Interviewer: A phenylalanine sits on a helix of our target, a bacterial phosphate ABC transporter substrate-binding protein, facing the heavy-chain loops of an antibody Fv.

The target is: MKTAIIIFLSTIMLSTLSSADEYVVISNPKMKDLSTTQIKAIFLKKITVIDSINAVPVNLGAMDPIREKFENKIVEMNFERLKSYWTKEHYIGKRPPVSMQSEESVKTFIKNVEGAIGYINAKNLDNSVKVLYRWSE

The starting Fv is: VH: EVQLVQSGAEVKKPGASVKVSCKASGYTFRNYYIHWVRQAPGQGLEWIGYILVLVRVPTYARKFQGRVTMTADTSTSTVYMELSSLRSEDTAVYYCARSALFRYTGMDYWGQGTLVTVSS VL: DVQVTQSPSSLSASVGDRVTITCRSSQSLDLPDGFGKLSWYLHKPGKAPQLLIYEVSSRASGVPDRFSGSGSGTDFTLTISSLQPEDFATYYCQQSLAVPYTFGQGTKVEIK

Computed backbone of the complex, before any changes:
């Protein structure tokens, strides 16, 4: 009885100390499973078509802290590297992914646009979209 | 030819509401945002918000949150902006303008403007 | 909110003059994607605003090449290389980095 209470209290304390946020990469339900390498390539516009479907990567707005977390984790580039990359790509006519100003706009867009891929906080996830990848910060 | 045609001038009392329409033609309506921007007499331009037509999701400036509603009717290619609890400082010319969803080029086409007068 | 401030508030110029208007943002408008979210509009009384420049330096369709934009970070410039009679108007910069999108207070360009 005392051992079970100690284990329960320790579990509660560990839960409260482990308050990290969870994030998801999401896609239109018709998209196949993708590796993190493929997701990165899509967001850098190195891959633009998957199984005859045009890939449509979607960023959150520049002020959204989730964008920096995604870019570090999945794209593996900081602000300066991404700025350099897109400045160079601009000269050959490539444009970065479109930005949405809210997670709700991202989810709704992804639900309705074949080939759309984006990212949100897992707490805002619902069953209207497919999860491609999940990570914690 | 891209056109945005707005409804006519309105005169309102304080505390009333106004609903301004913006009818779009000459382009693929769903692939654009529709913004609303106003100019009060002697003042500069003020952004009110926009609606992403594809998914009918509006975004408002915090100053107008709770008083403004934007809707889109794809069957008539028309966006509406309704502003409630009108005050004299809401007297302005109200413009709709489009911007592209997939390739941002700014607000490239504007409606002719709708004068809303709130007389106390 | 991101604020943008224009300078000067007004100016007088003659046809043929080079005109420079500045826009300063309260925070950087740079993005990881290499493009600043800064536009310039022209507005005449009784007419709708007209887009001149988007993404700092890209001219909108039909805008003459005497209009140019430059800048980065917090400091941006609209230049009219040789002012024409139709260019007497009020000019606005606008940031589109973050909602609410905000306009500068305007710069009135008047005939001298």
């Amino acid at each position: 009885m005392k051992t079970a209470i100690i284990i329960f209290l320790s579990t509660i304390m560990l839960s409260t100390l482990s308050s990290a946020d969870e994030y998801v990469v999401i896609s239109n339900p018709k998209m196949k499973d993708l590796s993190t390498t493929q997701i990165k390539a899509i967001f850098l516009k190195k891959i633009t078509v998957i199984d005859s479907i045009n890939a449509v990567p979607v960023n959150l707005g520049a002020m959204d802290p989730i964008r920096e977390k995604f870019e570090n984790k999945i794209v593996e580039m900081n602000f300066e590297r991404l700025k350099s990359y897109w400045t160079k790509e601009h000269y050959i006519g490539k444009r970065p992914p479109v930005s949405m100003q809210s997670e709700e706009s991202v989810k709704t867009f992804i639900k309705n646009v074949e080939g759309a891929i984006g990212y949100i906080n897992a707490k805002n996830l619902d069953n209207s979209v497919k999860v491609l990848y999940r990570w914690s910060e | 030819e891209v056109q945005l045609v707005q409804s006519g001038a309105e005169v309102k009392k304080p505390g009333a509401s106004v609903k301004v329409s913006c009818k779009a033609s000459g382009y693929t309506f769903r692939n654009y945002y529709i913004h609303w921007v106003r100019q009060a007499p002697g003042q500069g331009l003020e952004w009110i918000g926009y609606i992403l037509v594809l998914v009918r999701v509006p975004t408002y400036a915090r100053k107008f949150q709770g008083r403004v509603t934007m809707t889109a009717d794809t069957s008539t290619s028309t966006v509406y902006m309704e502003l409630s609890s009108l005050r004299s400082e809401d007297t302005a010319v109200y413009y709709c303008a489009r911007s592209a969803l997939f390739r941002y080029t700014g607000m490239d086409y504007w409606g002719q403007g709708t004068l809303v007068t709130v007389s106390s | 909110d991101v604020q943008v401030t224009q300078s000067p508030s007004s100016l007088s110029a003659s046809v043929g003059d080079r005109v420079t208007i500045t826009c300063r943002s309260s925070q950087s408008l740079d993005l990881p994607d290499g493009f600043g979210k800064l536009s310039w509009y022209l507005h005449k009384p009784g007419k709708a605003p007209q887009l001149l420049i988007y993404e700092v330096s890209s001219r909108a369709s039909g805008v003459p090449d005497r209009f140019s934009g430059s800048g980065s970070g917090t400091d941006f410039t609209l230049t009219i290389s040789s002012l024409q009679p139709e260019d007497f108007a009020t000019y606005y910069c606008q940031q589109s980095l973050a909602v609410p999108y905000t306009f500068g207070q305007g710069t009135k360009v008047e005939i001298k």

How should we read its variants?

Designer: Every structure and outcome here is a computed prediction, untested by experiment. That phenylalanine is F109. Target residues have no prefix, while H: and L: mark the binder's heavy and light chains, each numbered sequentially. Every step is compared with the parent, the best design so far.

Interviewer: The first step pairs H:L54E with L:P32L. H:L54 rests on F109, while L:P32 touches F79 and L82 and shares a backbone hydrogen bond with K83. What happens?

Designer: It ranks far lower, with no reliable pose. A charge beside an aromatic patch and the loss of proline's rigidity could each hurt.

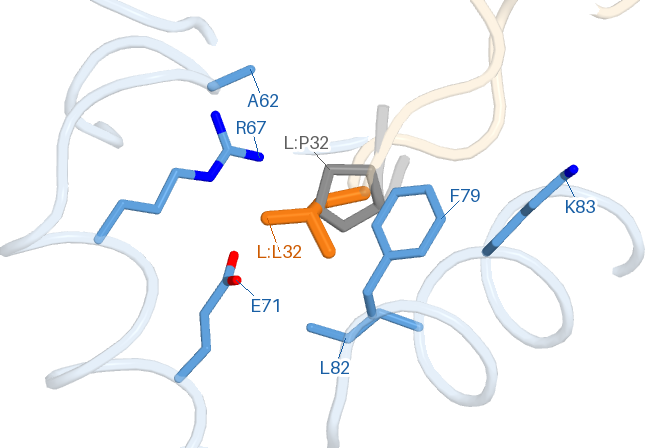
L:P32L near F79, L82 and K83, with the old side chain gray, the new one orange and target residues blue. In every panel, a dashed line is a polar contact in that particular model; the text counts only contacts that most of the models share.

Interviewer: What about H:F102Y, H:T105I and L:F35N? H:F102 meets F109, H:T105 has no consistent partner, and L:F35 lies against H90 and P96.

Designer: Computed binding goes down sharply, and the Fv's placement is uncertain. The added hydroxyl may suit a nonpolar surface poorly, or asparagine may fail to replace a broad ring.

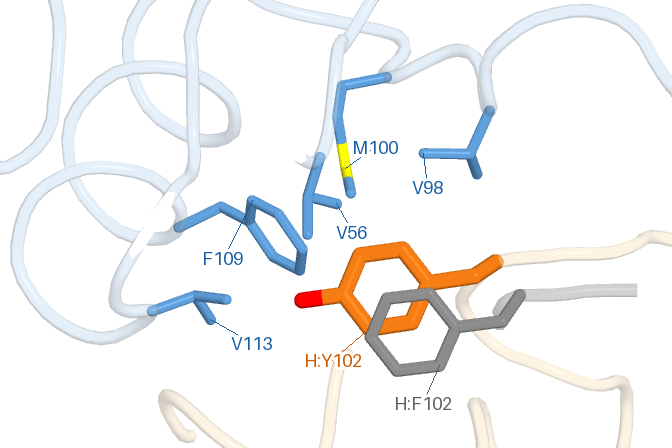
H:F102Y, laid onto the parent's pose, near V98, M100 and F109.

Interviewer: Next come L:Q27I, L:D30M and L:L31W, all in CDR-L1. The old residues respectively graze M63, form a salt bridge with K83 and touch A62.

Designer: This variant comes out behind in the prediction, without a dependable pose. Methionine cannot keep the salt bridge and tryptophan may crowd the loop, so either could contribute.

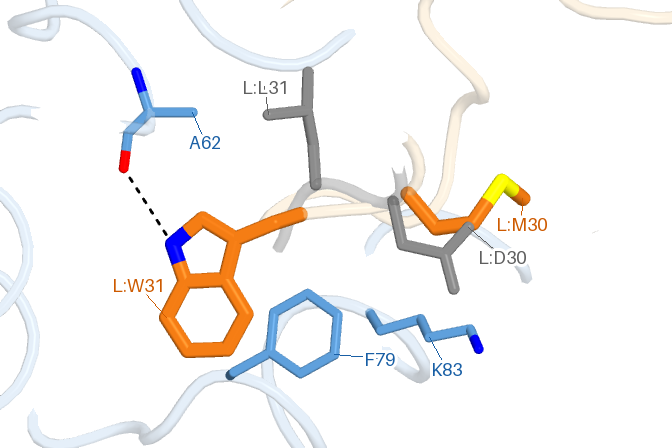
L:L31W and L:D30M near A62, F79 and K83.

Interviewer: And H:V55I, H:Y104Q and L:V99E? H:V55 contacts T108 and F109, H:Y104 has no steady contact, and L:V99 touches Q101.

Designer: That ranks far higher and becomes the parent. H:I55 and L:E99 keep the same partners, while H:Q104 hydrogen-bonds to the P96 backbone. H:L101 and H:F102 now reach V98, L:F35 reaches T87, and the positive charges of H:R103 and R95 are no longer close. CDR-H3 seems better seated, and isoleucine may fill more space, but no single edit can take the credit.

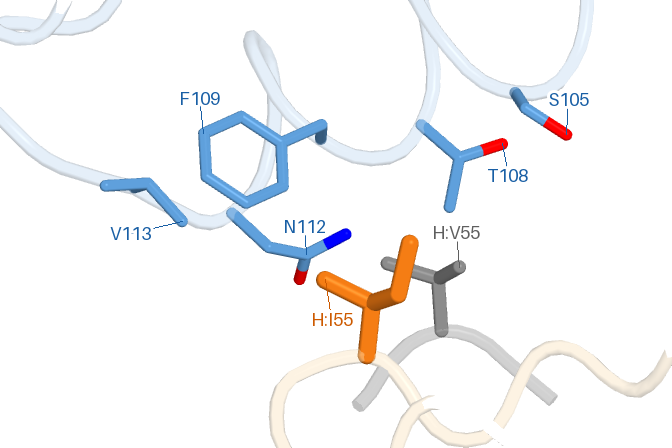
H:V55I near T108, F109 and N112.

Interviewer: On that parent, we have H:L54M, H:L101Y and L:E99D. H:L54 lies against F109 and V113, H:L101 against V98 and F109, and L:E99 against Q101.

Designer: It is predicted to bind much worse. No trustworthy pose emerges, though tyrosine may be too large for the space beside V98.

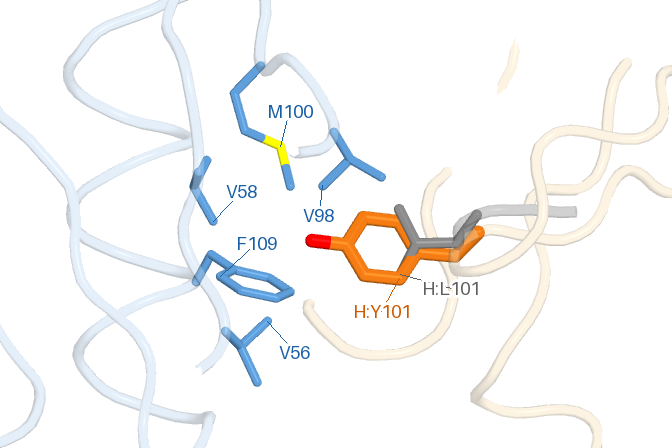
H:L101Y near V98, M100 and F109.

Interviewer: How do H:L52Y and H:F102W fare? The leucine touches M100 and the phenylalanine V98.

Designer: They come out far behind in the prediction, leaving the pose unresolved. Both enlarge a side chain, which suggests that this patch has little spare room.

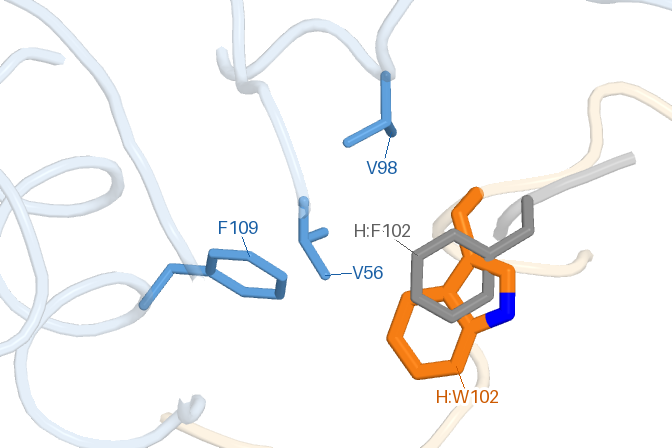
H:F102W near V56, V98 and F109.

Interviewer: Take L:D33W with L:E99Q. L:D33 forms a salt bridge with R67 and touches W86 and P96, while L:E99 meets Q101.

Designer: Computed binding goes down. L:W33 lies against A62, R67, W86 and P96, and L:Q99 stays on Q101. The salt bridge is gone, and the bulky ring may fit awkwardly despite its contacts.

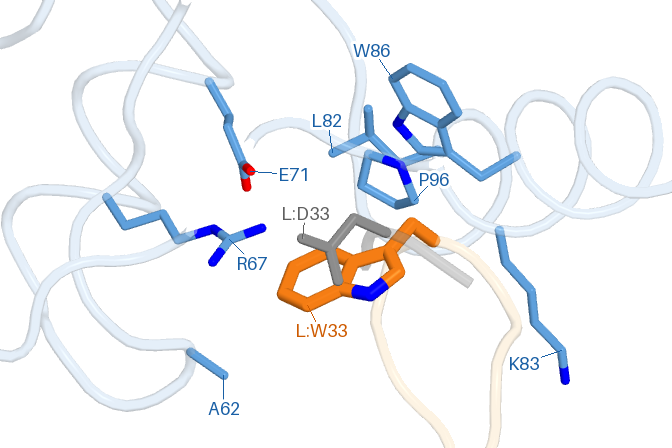
L:D33W near A62, R67, W86 and P96.

Interviewer: What of H:L54Y, H:L101K and L:D30P? Between them the leucines cover V98, F109 and V113, and L:D30 touches F79 while pairing with K83.

Designer: The variant ranks much lower and has no convincing pose. Lysine brings charge to a nonpolar patch, tyrosine adds bulk, and proline removes a salt bridge. Any of these might be responsible.

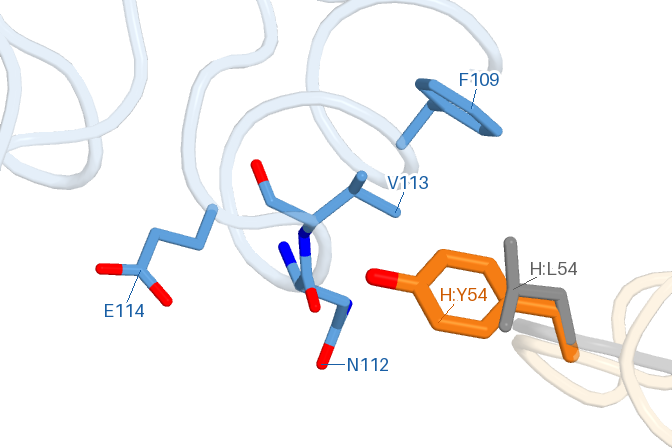
H:L54Y, laid onto the parent's pose, near F109, N112 and V113.

Interviewer: Now L:D33E, L:F35N and L:E99Y. L:D33 pairs with R67, L:F35 rests on T87 and H90, and L:E99 touches Q101.

Designer: This one is predicted to bind worse. L:E33 keeps the salt bridge and adds a hydrogen bond to S99, and L:Y99 still meets Q101, but L:N35 only brushes H90. Losing the ring against that helix is a plausible cost.

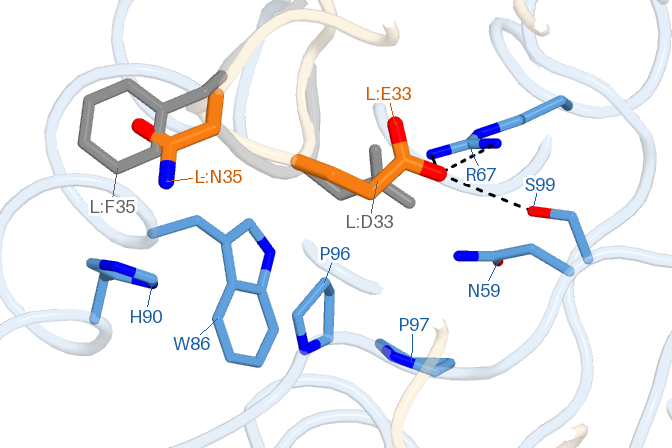
L:D33E and L:F35N near R67, H90, P96 and S99.

Interviewer: What does H:L52I do alone, where leucine touches M100?

Designer: Computed binding goes up, making this the parent. H:I52 still touches M100, and nearby H:I55 now reaches N112. Isoleucine is the same size but branches closer to the backbone, which may settle CDR-H2 against the target.

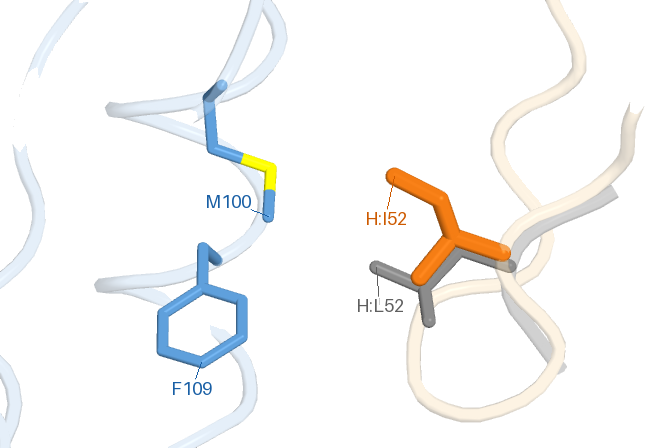
H:L52I near M100 and F109.

Interviewer: Then H:R30T, H:R103E and L:D33E? H:R30 has no regular partner, H:R103 makes a backbone hydrogen bond to R95, and L:D33 pairs with R67 and touches P96.

Designer: Together they rank lower. Those contacts persist, H:T30 stays unengaged and L:E33 again bonds to S99, while L:D30 loses F79. The contacts don't clearly explain the drop.

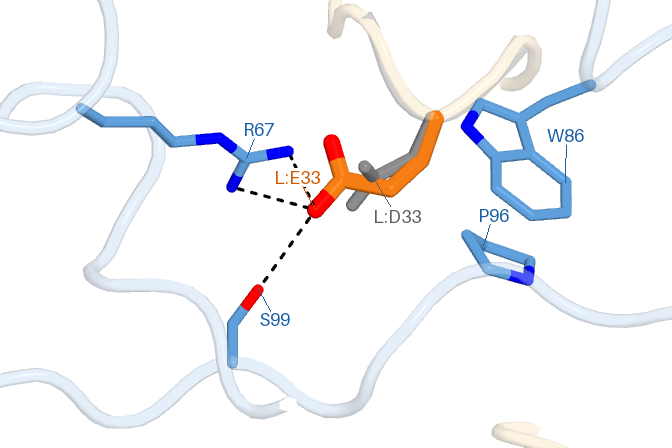
L:D33E near R67, P96 and S99.

Interviewer: Consider L:L31S with L:E99V, which restores the starting valine. The old residues touch A62 and Q101, respectively.

Designer: The pair comes out ahead in the prediction and is carried forward. L:S31 only skims A62, F79 and K83, but neighbouring L:P32 gains A62 and R67. L:V99 keeps Q101, and H:I55 loses N112. A smaller residue may let CDR-L1 sit closer, although the valine could also contribute.

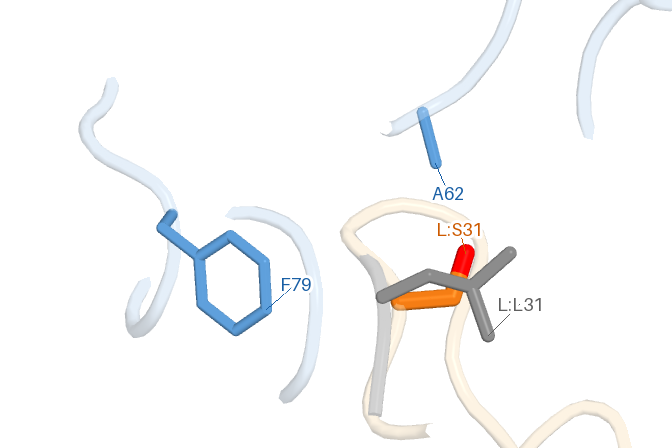
L:L31S near A62 and F79.

Interviewer: How about L:P32T and L:D33G? The proline nestles among A62, R67, F79 and L82, and the aspartate pairs with R67 and touches P96.

Designer: Computed binding is about level, so the parent stays. L:T32 hydrogen-bonds to R67 and E71 while retaining F79 and L82, and L:G33 makes only glancing contact. The new bonds may offset the lost salt bridge.

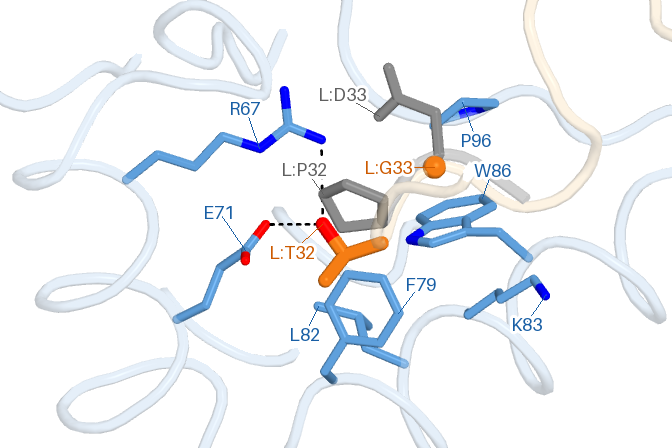
L:P32T and L:D33G near R67, E71, F79 and L82.

Interviewer: And H:L101I with L:S31M? The leucine rests on V98, and the serine lightly touches A62, F79 and K83.

Designer: They are predicted to bind worse. H:I101 hardly reaches V98, and L:M31 takes up contact with A62 as L:P32 loses it. Looser packing in CDR-H3 or crowding in CDR-L1 could account for that.

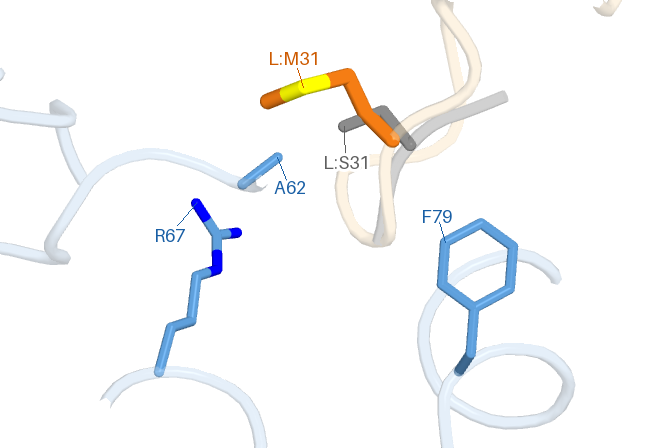
L:S31M near A62, R67 and F79.

Interviewer: What does H:L54I do alone, where leucine lies against F109 and V113?

Designer: It ranks about the same, and the parent is kept. H:I54 holds F109 but loses V113, suggesting that the V113 contact is dispensable.

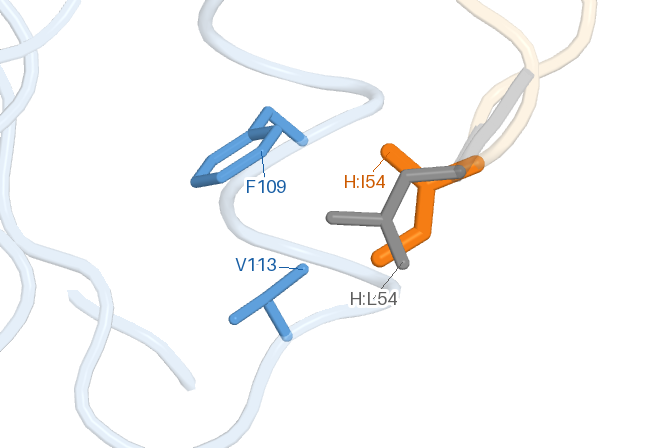
H:L54I near F109 and V113.

Interviewer: Which design is best overall?

Designer: The one from step twelve, which ranks far higher than the start and differs from it by H:L52I, H:V55I, H:Y104Q and L:L31S.

Its sequence is: VH: EVQLVQSGAEVKKPGASVKVSCKASGYTFRNYYIHWVRQAPGQGLEWIGYIIVLIRVPTYARKFQGRVTMTADTSTSTVYMELSSLRSEDTAVYYCARSALFRQTGMDYWGQGTLVTVSS VL: DVQVTQSPSSLSASVGDRVTITCRSSQSLDSPDGFGKLSWYLHKPGKAPQLLIYEVSSRASGVPDRFSGSGSGTDFTLTISSLQPEDFATYYCQQSLAVPYTFGQGTKVEIK

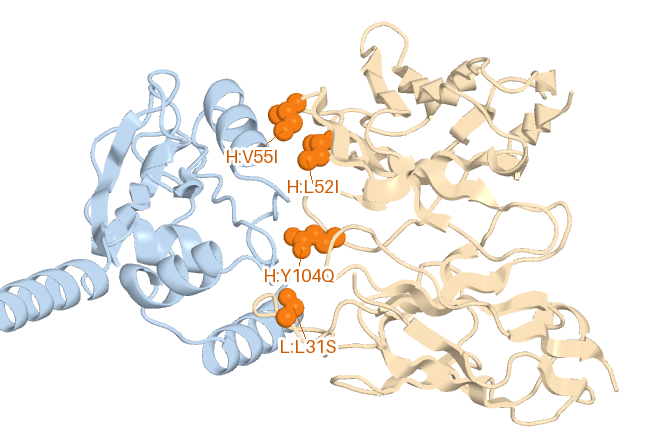
The final complex, with the target pale blue, the binder pale orange and side chains that differ from the start as orange spheres.

Interviewer: So what does this target want from a binder?

Designer: The predictions favor closely fitting nonpolar side chains over V98, M100, T108 and F109. That means H:I52, H:I55, H:L101 and H:F102, with leucine or isoleucine at H:54. Beside them, H:Q104 offers a hydrogen bond to the P96 backbone.

On the light chain, they favor a small residue at L:31, the ring of L:F35 against T87, H90 and Y91, and L:P32 against F79 and L82. Acidic side chains meet basic ones, with L:D30 at K83, L:D33 at R67 and L:E55 at R95, though threonine and glycine at L:32 and L:33 do about as well. Valine at L:99 is enough to contact Q101.

They argue against charges or larger rings on the nonpolar patch, bulk at L:31 or L:33, and giving up L:D30 or L:F35. Those warnings are inferred from combined edits, and only H:L52I shows a predicted gain on its own.